The target is the peptidyl-prolyl cis-trans isomerase FKBP15-1 of Arabidopsis thaliana.

Target sequence: KKSGDVTELQIGVKYKPQKCDLQAHKGDKIKVHYRGKLTDGTVFDSSFERGDPIEFELGTGQVIPGWDQGLLGACVGEKRKLKIPSKLGYGDNGSPPKIPGGATLIFDTELVAVNGEPSSEAKSKNEL

Starting minibinder sequence: DDDDDPNVFFMTIKEKKELGKMLVELGEEKSEEFYEEIKKYVNSPESFKYQMELAVYMYKALQ

Predicted complex (target, then binder):
Amino acid sequence: KKSGDVTELQIGVKYKPQKCDLQAHKGDKIKVHYRGKLTDGTVFDSSFERGDPIEFELGTGQVIPGWDQGLLGACVGEKRKLKIPSKLGYGDNGSPPKIPGGATLIFDTELVAVNGEPSSEAKSKNEL
Amino acid sequence: DDDDDPNVFFMTIKEKKELGKMLVELGEEKSEEFYEEIKKYVNSPESFKYQMELAVYMYKALQ
Repeated sequence: KKSGDVTELQIGVKYKPQKCDLQAHKGDKIKVHYRGKLTDGTVFDSSFERGDPIEFELGTGQVIPGWDQGLLGACVGEKRKLKIPSKLGYGDNGSPPKIPGGATLIFDTELVAVNGEPSSEAKSKNEL
Repeated sequence: DDDDDPNVFFMTIKEKKELGKMLVELGEEKSEEFYEEIKKYVNSPESFKYQMELAVYMYKALQ
């Protein structure tokens, strides 16, 4: 029986758009949709229900290190699954009440925009 | 143990950096030859090629 815990950041690409014109680099201002859960399946946060992606500057410490590292190089429209060890997440203290100390975090992510530019697919929707 | 994405190929950040280093040291021509050799053994050649490209990017970005 696996515990589901990881000791290093694991990155899985769930979907890559056919065309990658816009890639997220360190210092870019990106918009990301996400759903975060613990290894037992408990969802602790999600932006999908609100419809409002989170916006932050990549690679500058505005979010947990697992995101800063795990979202590097993502194409706009790309979906990634990140398995984040606690040392790249919320550490031994966690983020009460929903995230206990030592927790491995599992995120489903979707990169929505880089520096205000959505993907070619999203541009079509936005202009409607 | 909630892994409901059986076809998603996970790599650790360390594995990506190691693969990226290898590909950079090979150079573009030999990296393409490597891809041509292995693509008949992988389930999704296009996905694997993207993994190689991302590995090079991450190696360079995370040095």

All structures and outcomes described here are computed predictions, not measurements.

## Aspartate 1 to tryptophan

Changing aspartate 1 to tryptophan probably leaves predicted binding just as tight. Binder Asp1 has no stable partner, whereas Trp1 rests against target Phe48, Lys79, Asp108 and Thr109, to no evident benefit. The starting design remains the template, the best design so far, on which each variant is built.

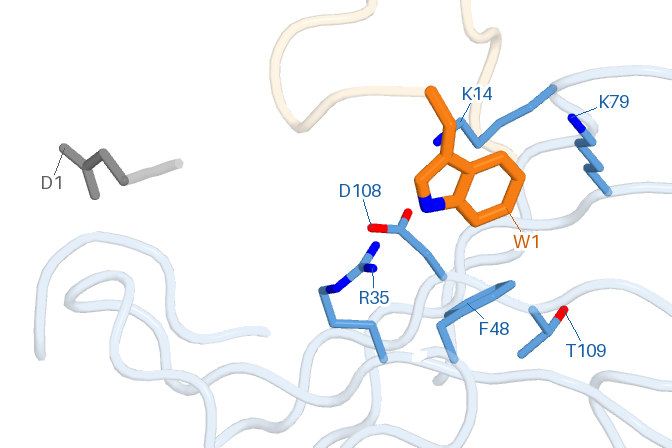
Aspartate 1 (gray) to tryptophan (orange) near target Phe48, Lys79, Asp108 and Thr109 (blue), with the old binder overlaid on the new pose. These views use one predicted model apiece and draw its polar contacts as dashes; some don't hold up in repeat predictions, and the text doesn't count them.

## Tyrosine 50 to phenylalanine

With tyrosine 50 changed to phenylalanine, the modelled association seems to hold. This third-helix residue loses its hydroxyl and its hydrogen bond to target Glu78, but keeps target Val13 and Lys16 and adds Tyr15. The bond therefore appears dispensable, and the template is unchanged.

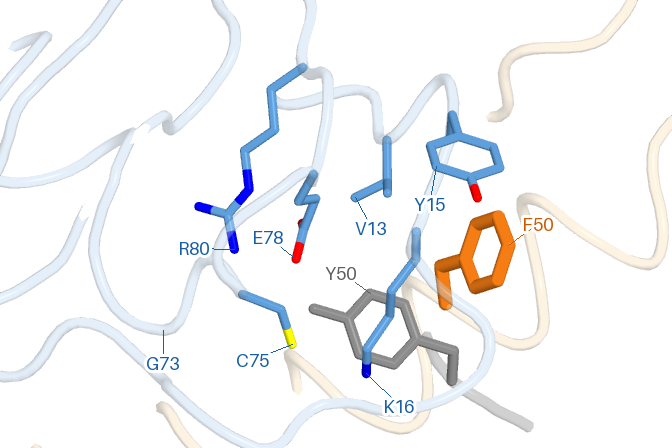
Tyrosine 50 to phenylalanine, with target Val13, Tyr15, Lys16 and Glu78.

## Positions 12, 14 and 50

As a result of changing threonine 12 to isoleucine, lysine 14 to histidine and tyrosine 50 to phenylalanine, predicted affinity decreases sharply. Binder Thr12 and Lys14 lie against target Glu8 in the template, but the variant cannot be placed reliably. Since Phe50 alone is tolerated, suspicion falls on the other substitutions or the combination. None is kept.

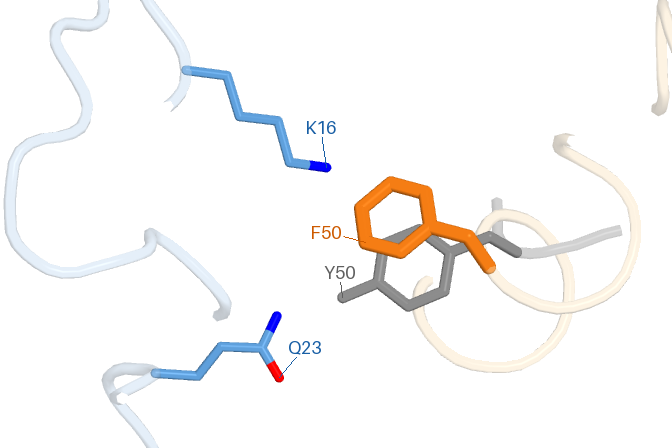
Tyrosine 50 to phenylalanine near target Lys16 and Gln23, with the old binder overlaid on the new pose.

## Tyrosine 50 to tryptophan

Following the change of tyrosine 50 to tryptophan, the binder is expected to bind far more tightly. The larger ring leaves target Cys75 and Glu78 and lies along Val13 to Lys16. Binder Ser47 and Gln51 gain hydrogen bonds to the target backbone at Val13 and Ile11, respectively, suggesting that the benefit lies in a better seating of the helix against this strand. The variant becomes the template.

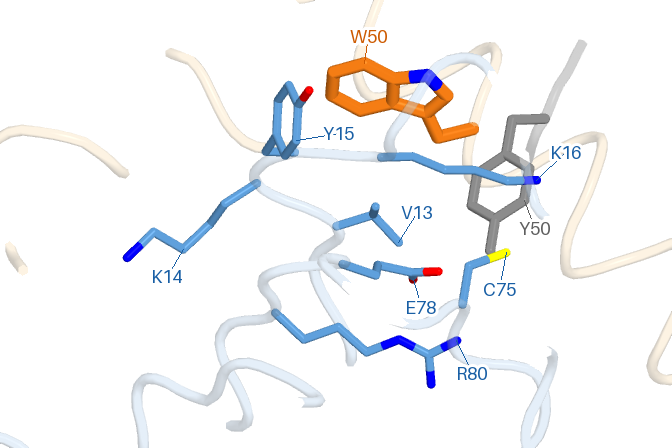
Tyrosine 50 to tryptophan, with target Val13 to Lys16, Cys75 and Glu78.

## Positions 16, 47 and 50

Computed binding improves on changing lysine 16 to methionine, serine 47 to alanine and tryptophan 50 to aspartate. Binder Met16 keeps contact with target Ile11, and Ala47 gives up the hydrogen bond to target Val13, which binder Gln51 takes over. Asp50 still meets target Val13 and Lys16, whose positive charge may suit it, although no salt bridge appears. Credit cannot be divided, but a ring at position 50 is evidently optional. All three substitutions enter the template.

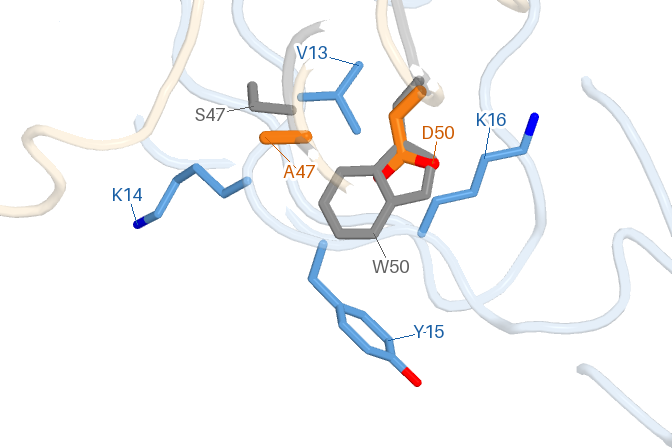
Tryptophan 50 to aspartate and serine 47 to alanine, with target Val13 to Lys16.

## Positions 16, 38 and 51

Changing methionine 16 to leucine, isoleucine 38 to glutamine and glutamine 51 to asparagine likely leaves modelled complex formation unaffected. Binder Leu16 only grazes target Ile11, position 38 has no lasting contact either way, and the shorter Asn51 loses the hydrogen bonds to the target backbone. New salt bridges from binder Asp2 to target Lys81 and Lys83 may compensate. The template stands.

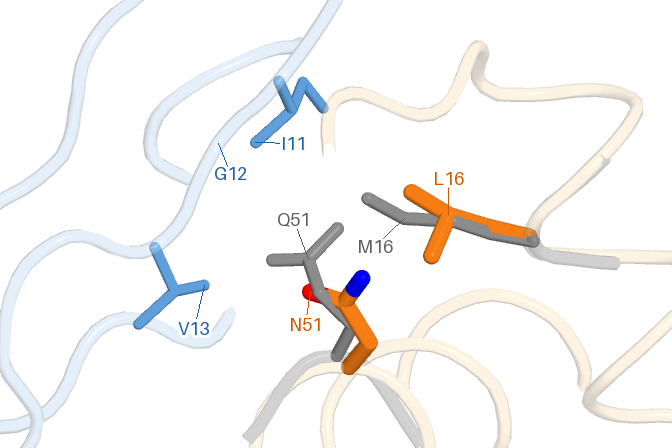
Glutamine 51 to asparagine and methionine 16 to leucine, with target Ile11 to Val13.

## Positions 16, 47 and 49

Changing methionine 16 to leucine, alanine 47 to serine and lysine 49 to arginine probably tightens predicted binding. Their own contacts do not explain this: binder Leu16 and Ser47 merely brush target Ile11 and Val13, and position 49 remains unpartnered. Binder Asp2 again bridges to target Lys81 and Lys83, this time while binder Gln51 retains its bond to target Ile11, a pairing that may matter. This variant is the new template.

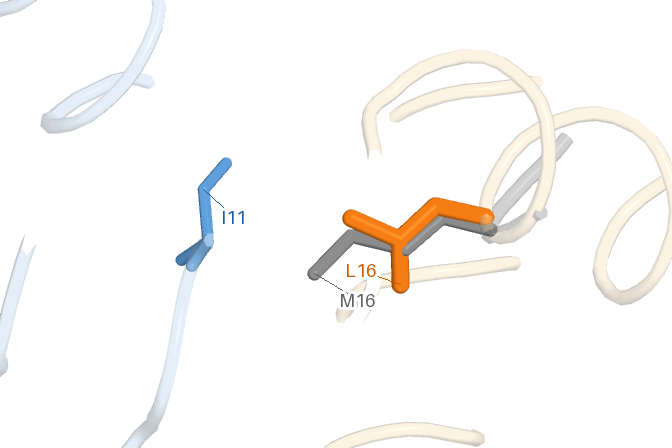
Methionine 16 to leucine, with target Ile11.

## Isoleucine 13 to tyrosine

With isoleucine 13 changed to tyrosine, the computed association seems to deteriorate. In the binder's first helix, Ile13 sits against target Leu9 and Ile11. Tyr13 gains a backbone hydrogen bond to Leu9 but trades Ile11 for target Gln69, while binder Asp2 and Asp5 lose salt bridges. The bulkier ring may shift the binder unfavorably, and it is not retained.

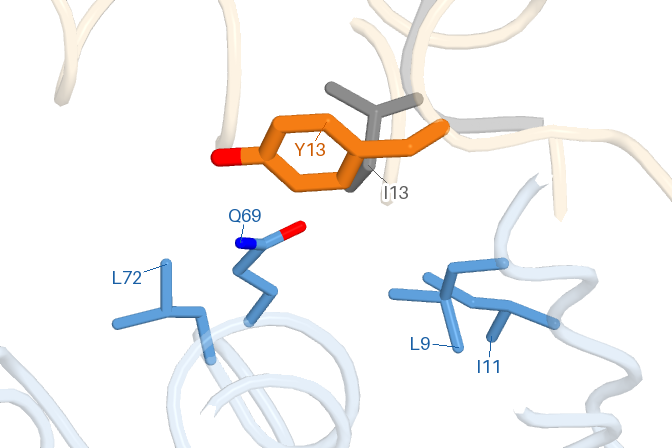
Isoleucine 13 to tyrosine, with target Leu9, Ile11 and Gln69.

## Positions 3, 10 and 13

As a result of changing aspartate 3 to serine, phenylalanine 10 to glutamine and isoleucine 13 to leucine, expected affinity decreases. Binder Ser3 gains a hydrogen bond to target Lys81, and binder Leu13 adds target Gln69. Binder Gln10 bonds to the target backbone but lacks the ring's contacts with target Gly12 and Lys83. Polar bonds may be a poor exchange for aromatic packing here, though that effect is not isolated. The template is kept.

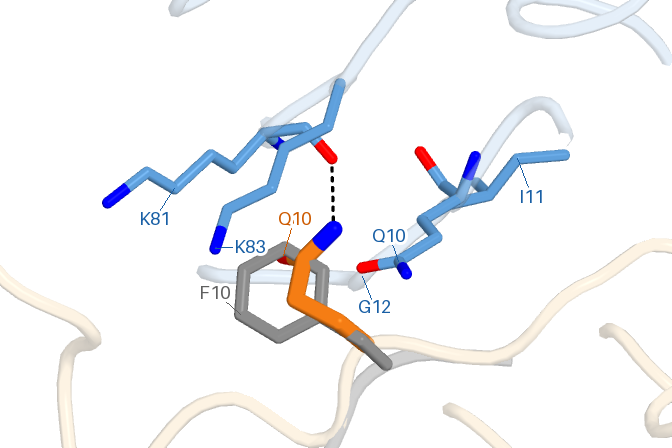
Phenylalanine 10 to glutamine, with target Gln10, Gly12, Lys81 and Lys83.

## Positions 2, 57 and 58

After changing aspartate 2 to glutamate, tyrosine 57 to phenylalanine and methionine 58 to leucine, the binder is predicted to bind less tightly. Binder Glu2 loses the bridges to target Lys81 and Lys83 despite its unchanged charge. Phe57, lacking a hydroxyl, loses hydrogen bonds to target His25 and the Ala24 backbone, while Leu58 preserves contact with target Leu72. Either polar loss could be responsible, and the template stays.

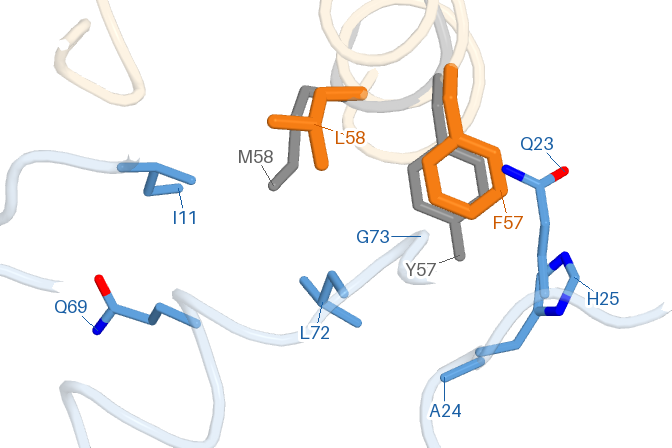
Tyrosine 57 to phenylalanine and methionine 58 to leucine, with target Ala24, His25 and Leu72.

## Positions 2, 10 and 11

Modelled binding worsens greatly on changing aspartate 2 to serine, phenylalanine 10 to glutamate and methionine 11 to tyrosine. Binder Tyr11 preserves the backbone pairing with target Ile11, but binder Ser2 loses target Lys81 and Lys83. Glu10 bridges to those lysines while surrendering the packing against target Gln10 and Gly12, suggesting that charge pairing does not replace the ring. The variant is set aside.

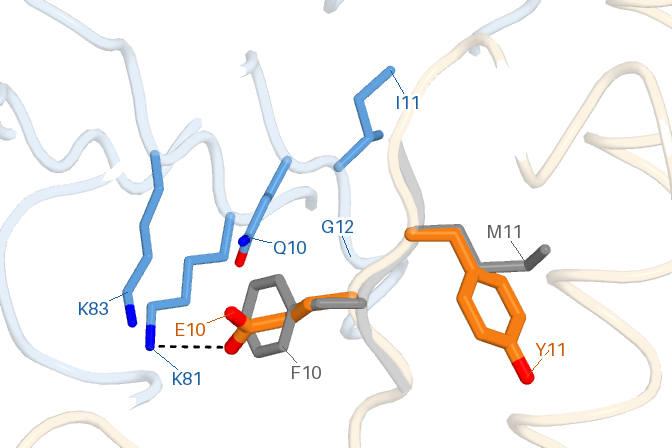
Phenylalanine 10 to glutamate and methionine 11 to tyrosine, with target Gln10 to Gly12, Lys81 and Lys83.

## Glutamine 51 to leucine

Changing glutamine 51 to leucine likely disfavors complex formation in the prediction. Leucine cannot make the amide's hydrogen bond to the backbone of target Ile11, and it only skims the strand. Because asparagine is tolerated in an earlier combination, polarity may matter more than this particular bond. The template retains Gln51.

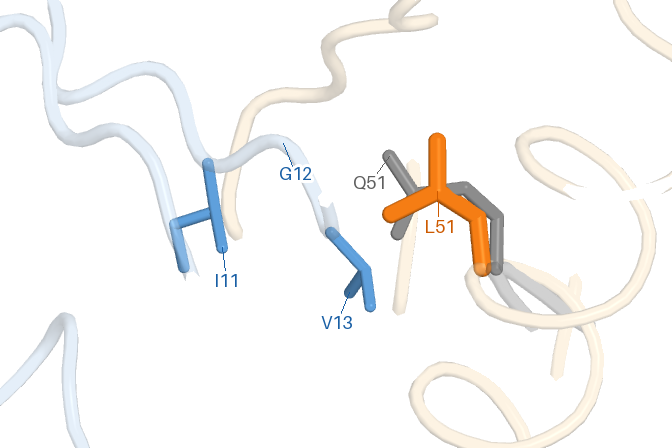
Glutamine 51 to leucine, with target Ile11 to Val13.

## Positions 53, 57 and 58

Changing glutamate 53 to tryptophan, tyrosine 57 to asparagine and methionine 58 to leucine probably loosens computed binding. Binder Trp53 exchanges a salt bridge with target Lys16 for packing against Lys16, Pro17, Cys75 and Glu78. Binder Leu58 still meets target Leu72, but the small Asn57 reaches only target Gln23, losing Ala24, His25, Leu72 and Gly73. These losses plausibly outweigh the new packing, and nothing is carried forward.

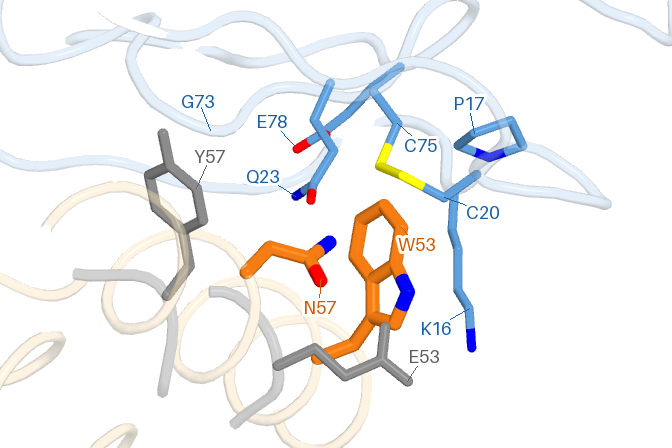
Tyrosine 57 to asparagine and glutamate 53 to tryptophan, with target Lys16, Gln23, Cys75 and Glu78.

## Positions 1, 4 and 9

With aspartate 1 changed to tyrosine, aspartate 4 to tyrosine and phenylalanine 9 to asparagine, the predicted association seems to deteriorate severely. Binder Tyr1 finds target Ser3, and position 9 stays marginal. Binder Tyr4 forfeits salt bridges to target Lys37 and Lys81, and those of binder Asp2 also disappear. A less acidic tail may suit this lysine-rich surface poorly. The template is unchanged.

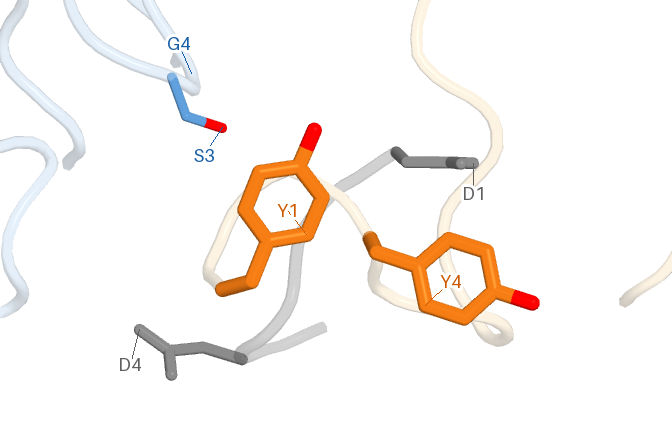
Aspartates 1 and 4 to tyrosine near target Ser3 and Gly4, with the old binder overlaid on the new pose.

## Positions 8, 12 and 16

As a result of changing valine 8 to glutamate, threonine 12 to valine and leucine 16 to phenylalanine, modelled affinity decreases steeply. Binder Val12 and Phe16 make firmer contact with target Glu8 and Ile11, respectively. Binder Glu8 bridges to target Lys14 and Lys81 but leaves Gly12, and binder Asp2 loses its bridges. Uncovering the glycine may be costly, although no single cause is isolated. The substitutions are discarded.

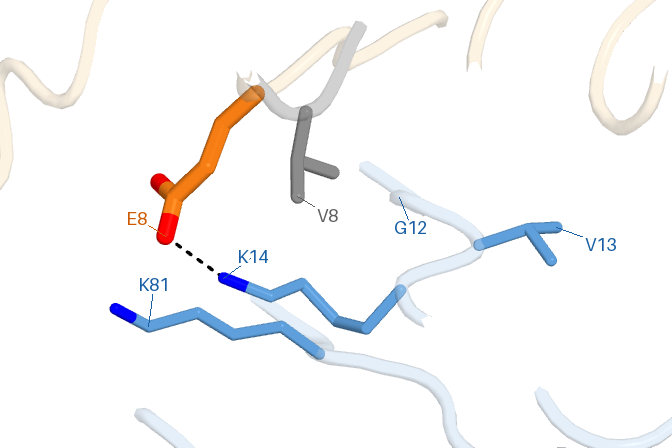
Valine 8 to glutamate, with target Gly12, Lys14 and Lys81.

## The resulting design

The best design, predicted to bind far better than the start, carries lysine 16 to leucine, lysine 49 to arginine and tyrosine 50 to aspartate.

Final sequence: DDDDDPNVFFMTIKELKELGKMLVELGEEKSEEFYEEIKKYVNSPESFRDQMELAVYMYKALQ

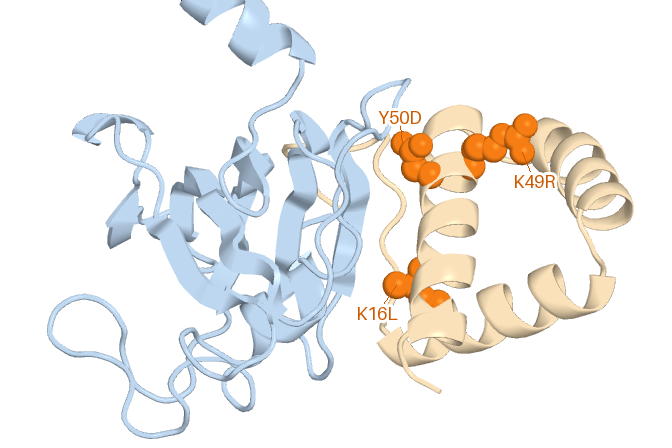
The final complex, with the target pale blue, the binder pale orange and side chains that differ from the start as orange spheres.

The predictions favor a binder that covers target Leu9 to Gly12 with nonpolar side chains: valine at position 8, an aromatic ring at 10 and a compact aliphatic residue at 13, with the backbone of residue 11 paired to target Ile11. They also favor an acidic tail, in which Asp2, Asp4 and Asp5 meet target Lys14, Lys37, Lys81 and Lys83.

On the binder's third helix, they favor tryptophan or aspartate at 50, a polar amide at 51, glutamate at 53 facing target Lys16, and tyrosine at 57, which both packs and hydrogen bonds around target His25. Binder Leu54 and Met58 complete this face against target Arg80 and Leu72.

The clearest substitutions to avoid, each tested alone, are tyrosine at 13 and leucine at 51. Combined variants also argue against polar residues at 8 or 10, replacing Tyr57 and removing the tail's charge, even where new contacts appear in exchange.